Mutating an antibody Fv against a phage helix-turn-helix protein

A glutamate on a target loop sits between the two antibody chains of the starting design, salt-bridged to a heavy arginine and hydrogen-bonded to a light threonine. The target is a helix-turn-helix DNA binding domain protein from unclassified Caudoviricetes. All structures and binding outcomes here are predicted, and none is measured.

Target: MTMKSEIIDAIKRSGGAPMTSDEIIEQVHQQSGISWKRSSIRKALGTLVTNGQVVNLCRDPETGVHVTSPCTYGAAS

Starting Fv: VH: EVQLVESGGGLVQPGGSLRLSCAASGFTFDNYLSHWVRKAPGKGLEWVARIHTGNGATRYADSVKGRFTISADTSKNTAYLQMNSLRAEDTAVYYCSRDIEDSPYTIAYWGQGTLVTVSS VL: DIQMTQSPSSLSASVGDRVTITCRASQDGVILVAWYQEKPGKAPKLLIYSNIKLQSGVPSRFSGSRSGTDFTLTISSLQPEDFATYYCQQGFITPYTFGQGTKVEIK

In silico complex, binder last:
């Protein structure tokens, strides 16, 4: 299991409900049993957003305007 | 308690205009999404428009673009829908609504609706 | 535009039945789905938001789930007050779109 696959599984395990990065980190640690650094998980999450596998919901997808805080993330598929 | 009250509905001829109001109470009006949703007789729900009350950003359904304008006056806790060039197919009950704090883009709280009838 | 195809369009059920209603999104990118109950003469009422979250005051017999582009509302044990029309709605990419509705009728 890669760190990126654990992040996607964590988000999907919630039934697709959006999660904060802190919630994702906690769920990844719990489900994998691996204590990856929080900064490494955030970096991997950022890569997943850049490549379109995860969506950052604090920005309007059509304008880019920041609409909520804190940012939450959802699985694209 | 969150309350939304629509007003301004009525009978209007095709090509006419009408302005709907949505008076809000029980929450701070700024920094959320306010929506209009309509239900035509014998049909399902159709989202019409939204406004972000903090920055004024708007979006519209294609069926109303260029004819309807959504706006908000946060000092009055009121949202508006200006409807121009009305058509028979715009006949519906119009609901105003707002999002829920922990999930943006969710249409959570609804008024009881105001009827707009477009008929000769 | 994203279409939300809701199935079935209607169903007949008895009190105590397990009822499942499905919405399918026409494409990827649908992240947030809400479910509404509508009764004649009343405004729609939010039941489930963010795919799985139960709105305050809504009984725990209502639940939601997501699998890819398929979104599901389940009523675990149908009650007399649950006979209504149910709508799903996608709410991230405009235009926001509703399913066509599912009418749940008493058998």
């Amino acid at each position: 299991m890669t760190m990126k696959s654990e992040i996607i599984d964590a988000i999907k395990r919630s039934g697709g409900a959006p999660m904060t990065s802190d919630e994702i980190i906690e769920q990844v640690h719990q489900q994998s049993g691996i204590s990856w650094k929080r900064s490494s998980i955030r970096k991997a999450l950022g890569t997943l957003v850049t490549n379109g596998q995860v969506v950052n919901l604090c920005r309007d997808p059509e304008t880019g305007v920041h609409v909520t805080s804190p940012c939450t993330y959802g699985a694209a598929s | 308690e969150v309350q939304l009250v629509e007003s301004g509905g009525g009978l209007v001829q095709p090509g006419g205009s009408l302005r709907l109001s949505c008076a809000a109470s029980g929450f701070t009006f700024d920094n959320y999404l306010s929506h209009w949703v309509r239900k035509a007789p014998g049909k399902g729900l159709e989202w019409v428009a939204r406004i972000h009350t903090g920055n004024g950003a708007t979006r519209y359904a294609d069926s109303v673009k260029g004819r309807f304008t959504i706006s908000a006056d946060t000092s009055k806790n009121t949202a508006y829908l200006q409807m121009n060039s009305l058509r028979a197919e715009d006949t519906a009950v119009y609901y105003c609504s707002r999002d829920i704090e922990d999930s943006p883009y969710t249409i959570a709280y609804w008024g009881q609706g105001t009827l707009v009838t477009v008929s000769s | 535009d994203i279409q939300m195809t809701q199935s079935p369009s209607s169903l007949s059920a008895s009190v105590g039945d397990r009822v499942t209603i499905t919405c399918r999104a026409s494409q990827d990118g649908v992240i947030l789905v809400a479910w509404y109950q509508e009764k004649p003469g009343k405004a729609p009422k939010l039941l489930i938001y963010s795919n799985i979250k139960l709105q305050s005051g809504v009984p725990s017999r209502f639940s939601g789930s997501r699998s890819g582009t398929d979104f599901t509302l389940t009523i675990s044990s149908l009650q007399p007050e649950d006979f209504a029309t149910y709508y799903c709605q996608q709410g991230f990419i405009t235009p926001y779109t509703f399913g066509q509705g599912t009418k749940v009728e008493i058998k």

Numbering is sequential along each chain. Binder residues are marked heavy or light, and unmarked residues, such as that glutamate, E62, are the target's. The reference is the best design so far, initially the starting Fv.

The first variant combines light D28E, I31M and L32P in CDR-L1. Light D28 grazes A76 and S77, light I31 rests on V55, L57 and G74, and light L32 on P18 and L57. The variant looks like a far worse binder in prediction and is dropped. No reliable pose emerges. Proline may distort the loop, though no mutation is isolated.

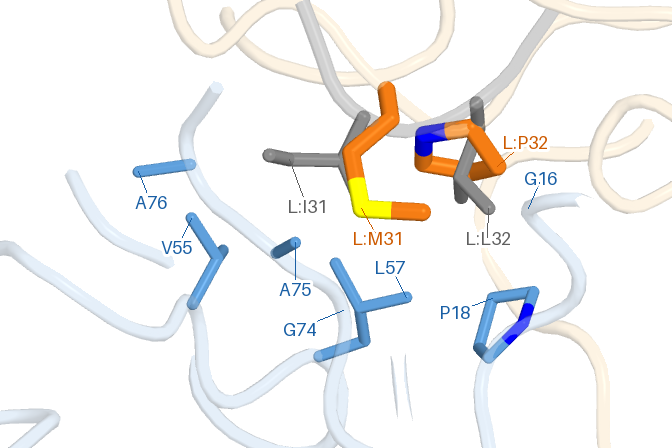
Light I31M and L32P near P18, V55 and L57, with old side chains gray, new ones orange and target residues blue. The close-ups each come from a single predicted structure, whose polar contacts are dashed; a bond that most other predictions lack is treated as absent in the text.

Heavy P104S and light L32Y replace a CDR-H3 proline against T68 and the leucine against P18 and L57. This binder is predicted to stick worse than the reference, which stays. Its placement is uncertain too, and tyrosine may be too bulky for the leucine's niche.

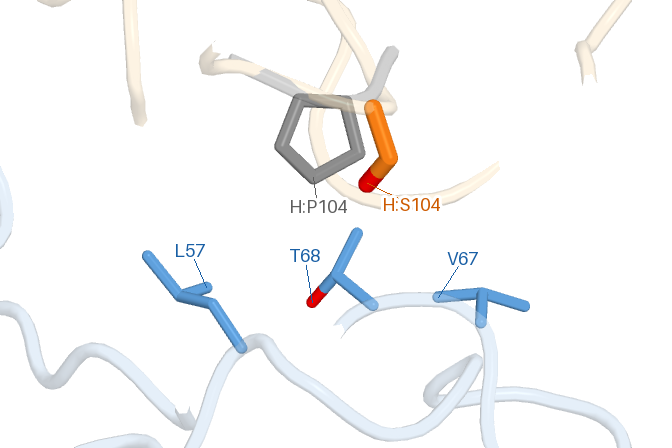
Heavy P104S near V67 and T68, with the variant laid onto the reference pose.

Heavy Y105F removes a hydroxyl from the ring against V67, and light F92Y adds one to the CDR-L3 ring against V55, L57 and P61. As modeled, the pair appears to leave binding unaffected, and is not adopted. Both rings keep their partners, and heavy F105 also reaches D60 and P61, suggesting that neither hydroxyl matters much.

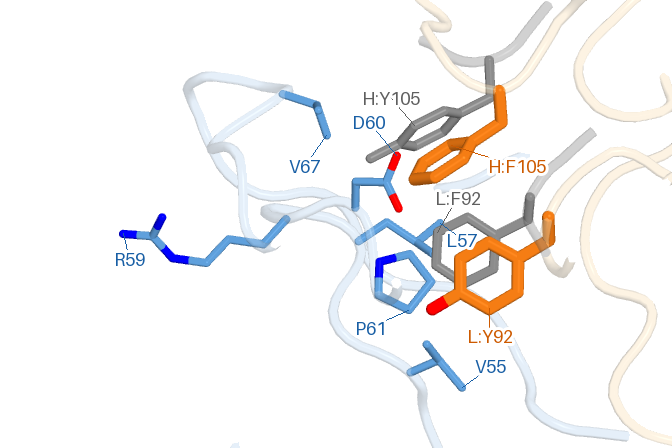
Heavy Y105F and light F92Y near V55, L57, P61 and V67.

Heavy L33H and S103P change residues without steady target contact, while light I93L changes one that brushes P61 and E62. With these applied, predicted binding is enhanced, and the variant becomes the reference. Light L93 settles against P61, heavy H33 skims D60, and heavy P103 makes no lasting contact. Better nonpolar fit or a stiffer CDR-H3 could explain the gain.

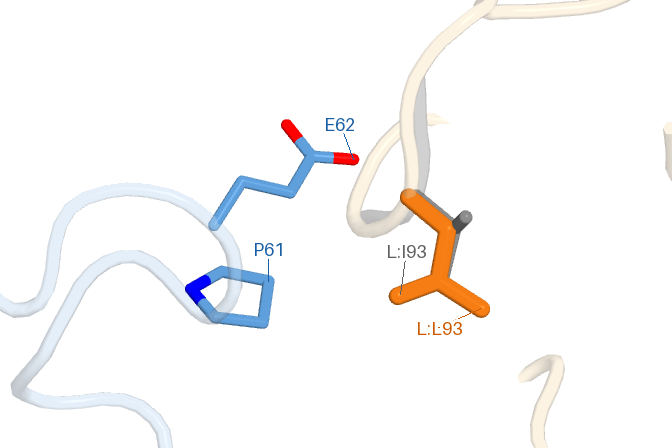
Light I93L beside P61 and E62.

Heavy A57D alters a CDR-H2 residue just reaching T63, and heavy P104R replaces the proline, now against V67 and T68. Computed affinity stands above that of the reference, so both carry forward. Heavy D57 leans on T63, and heavy R104 lies against V67 with a backbone-to-backbone hydrogen bond. Losing proline frees a backbone NH, which may help, although the earlier serine variant also had one.

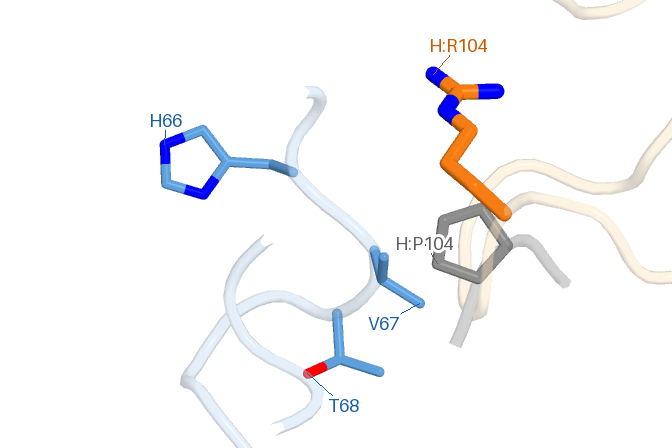
Heavy P104R beside H66, V67 and T68.

Heavy H33L restores leucine where histidine grazes V65, and light T94S trims the threonine hydrogen-bonded to E62. The variant is modeled as a worse binder and is set aside. Heavy L33 loses touch with the target, and light S94 only brushes E62. Threonine's methyl group may hold its hydroxyl in position.

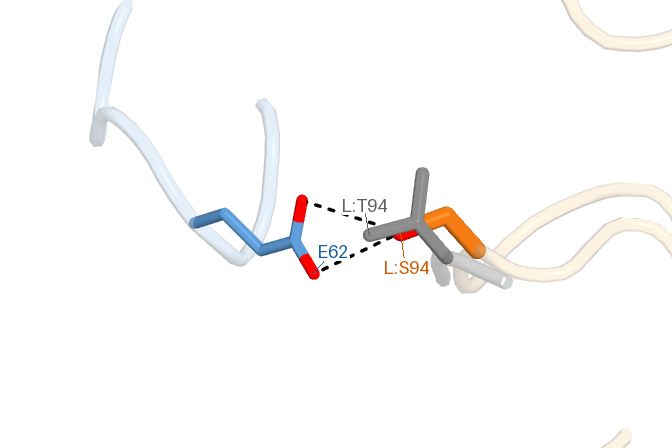
Light T94S beside E62.

Light V30L alone lengthens a residue that skims A76. This binder is expected to stick better and becomes the reference. The leucine reaches V55, L57 and G74, while light I31 gives up V55 and light G29 loses its backbone bond to A76. New hydrogen bonds reach the backbones of G15, E62 and T63. The longer side chain probably fills the hydrophobic patch better and reseats the Fv.

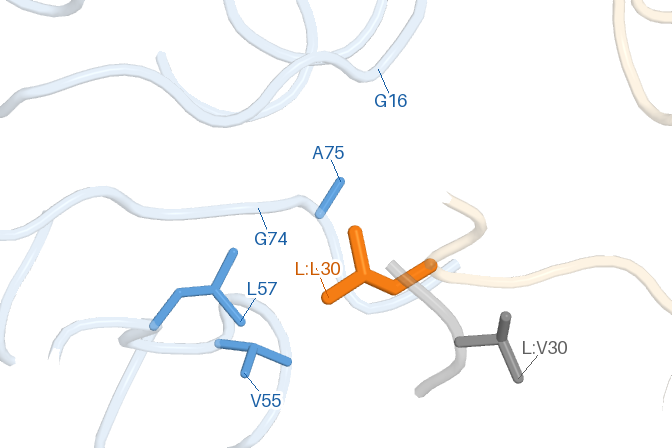
Light V30L against V55, L57 and G74.

Heavy H33Q and D57N come with light K53L and L93N. Heavy H33 is marginally near D60 and T63, and light K53 near A17 and P18; heavy D57 rests on T63, and light L93 on P61 and E62. The modeled set appears to impair binding greatly and is discarded. Heavy N57 keeps T63 and light L53 meets A17, but heavy Q33 disengages, light N93 retreats, and bonds to the E62, V67 and S69 backbones vanish. A polar amide may cover P61 poorly.

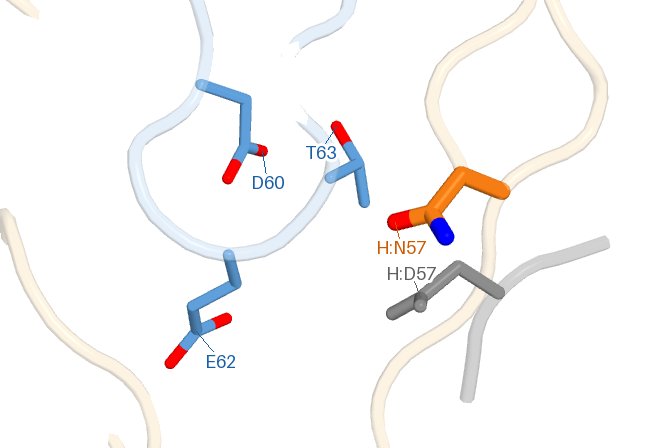
Heavy D57N near D60, E62 and T63.

Light G29K and S50T enlarge residues that graze A76 and S77, and A17 and P18, respectively. With both applied, predicted binding is sharply reduced, and the reference stands. Both new side chains remain peripheral, while heavy N55 loses its bond to T63 and light I52 leaves S14. The contacts hardly explain so large a drop.

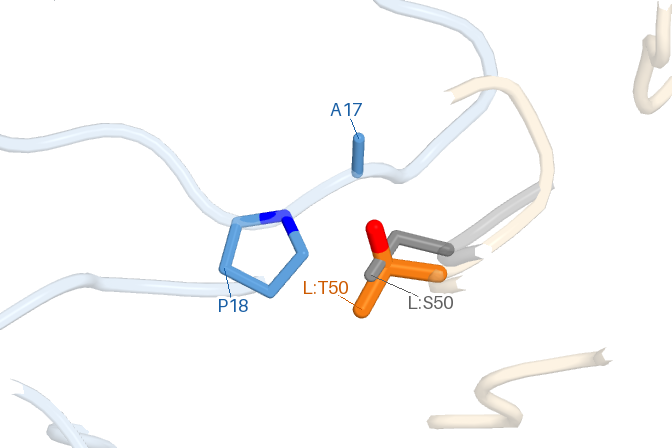
Light S50T near A17 and P18.

Heavy D57A removes the aspartate against T63, and light G29Y puts a ring on the glycine near A76 and S77. Predicted affinity falls below that of the reference, so neither is kept. Heavy A57 still meets T63, and light Y29 gains V55 and A76, but light L30 loses L57 and G74. Together with the lysine variant, this suggests that light position 29 has little room for bulk.

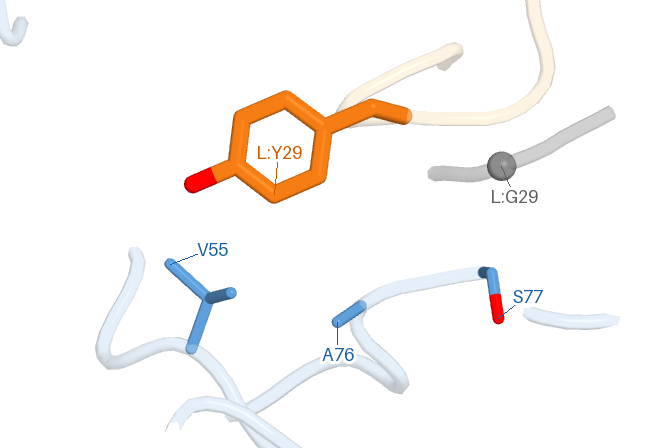
Light G29Y near V55, A76 and S77.

Heavy Y105F returns with light K53R and F92L. The tyrosine rests on V67, the lysine skims A17 and P18, and the phenylalanine covers L57 and P61. In prediction the variant looks neither better nor worse, and the reference remains. Light R53 bonds to the P18 backbone and salt-bridges E23, heavy F105 adds L57 and P61, and light L92 keeps only P61. Gains and losses may cancel.

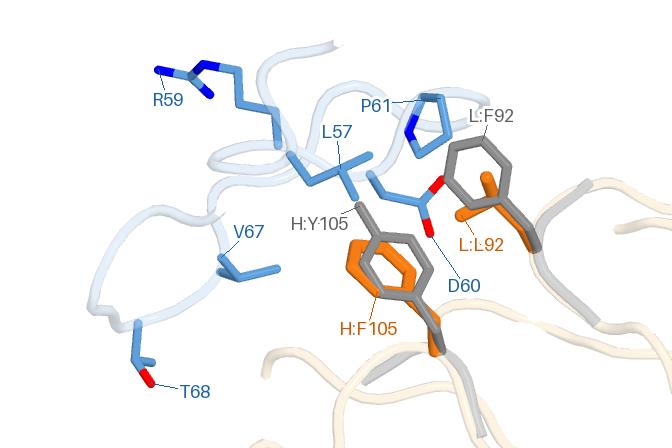
Heavy Y105F and light F92L near L57, P61 and V67.

Light K53R and F92L recur from the same starting contacts, now with heavy T53P, at a position without steady contact, and light I52T, where isoleucine lies against S14 and A17. This binder is predicted to stick better, and all four carry forward. Light T52 hydrogen-bonds to the S14 backbone, light R53 engages A17, P18 and E23, and light L92 holds L57 and P61. Heavy P53 stays off the target, but heavy H33 now bonds to T63. Comparison with the preceding variant points to light T52, heavy P53 or the retained heavy Y105, without separating them.

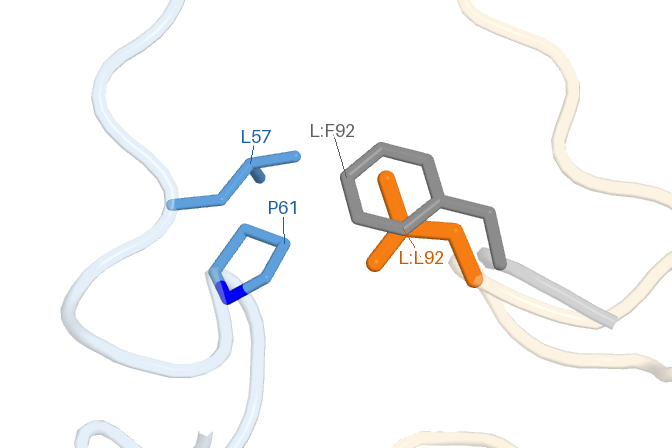
Light F92L against L57 and P61.

Heavy E101V changes a residue grazing V67, and light T94N replaces the threonine gripping E62 through backbone and side chain. The pair appears to impair modeled binding severely and is dropped. Light N94 retains only the backbone bond, heavy V101 makes no stable contact, and heavy D102 lets go of T68 and S69. Like serine, asparagine seems unable to reproduce threonine's fit.

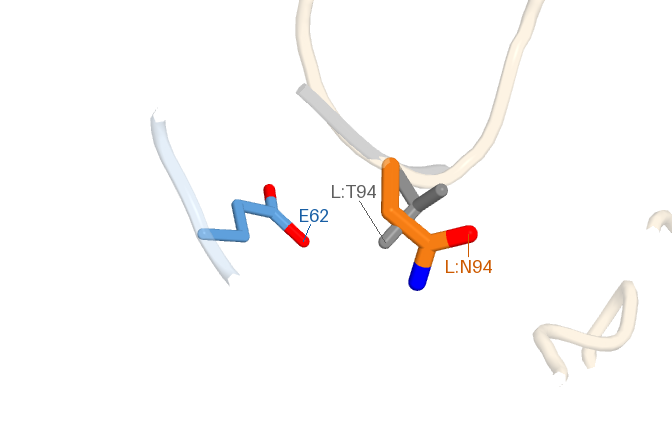
Light T94N beside E62.

Heavy H33Y, heavy Y105R and light T52Y replace the histidine at D60 and T63, the ring on V67 and the threonine bonded to S14. With these applied, computed binding is greatly reduced, and the reference holds. Heavy R105 trades V67 for a salt bridge to D60, both new tyrosines lose their predecessors' hydrogen bonds, and heavy D57 comes near the like-charged D60. The new bridge apparently cannot offset these costs.

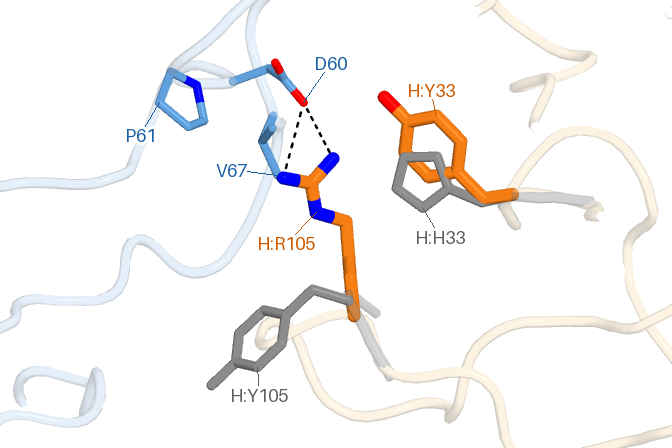
Heavy Y105R and H33Y near D60, P61 and V67, with the old binder laid onto the new pose.

Heavy R59K, P103L and Y105W join light L30R. Heavy R59 salt-bridges E62, heavy P103 brushes V67 and T68, heavy Y105 covers V67, and light L30 lies on V55, L57 and G74. Predicted affinity stands far below that of the reference, and the set is rejected. No dependable pose results. Charge on the hydrophobic patch is one plausible cause among several.

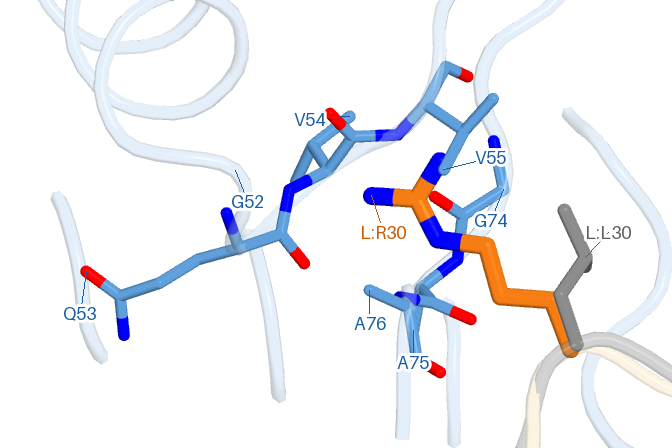
Light L30R near V55, G74 and A76, with the variant laid onto the reference pose.

The best design carries heavy L33H, T53P, A57D, S103P and P104R with light V30L, I52T, K53R, F92L and I93L. It is predicted to bind far better than the start, with a confidently modeled interface.

Final Fv: VH: EVQLVESGGGLVQPGGSLRLSCAASGFTFDNYHSHWVRKAPGKGLEWVARIHPGNGDTRYADSVKGRFTISADTSKNTAYLQMNSLRAEDTAVYYCSRDIEDPRYTIAYWGQGTLVTVSS VL: DIQMTQSPSSLSASVGDRVTITCRASQDGLILVAWYQEKPGKAPKLLIYSNTRLQSGVPSRFSGSRSGTDFTLTISSLQPEDFATYYCQQGLLTPYTFGQGTKVEIK

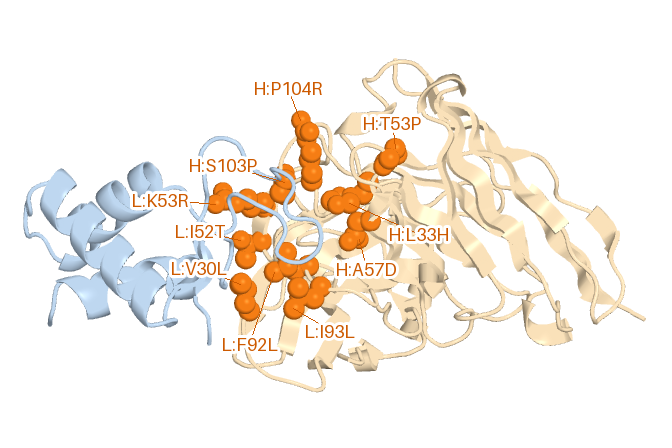
The final complex, with the target pale blue, the binder pale orange and side chains differing from the start as orange spheres.

The predictions favor nonpolar cover for V55, L57, G74, P18 and P61, supplied by leucines at light 30, 32, 92 and 93; only light L30 shows its benefit in isolation. Around D60, E62 and T63 they favor arginines at heavy 50 and 59, histidine at heavy 33 and threonine at light 94. V67 suits an aromatic ring at heavy 105 and a backbone partner at heavy 104, while light T52 and R53 offer hydrogen bonds and positive charge along S14, P18 and E23. On the evidence of combined mutations, the models disfavor bulk at light 29, proline or tyrosine at light 32, arginine at light 30 or heavy 105, and anything that loosens the hold on E62.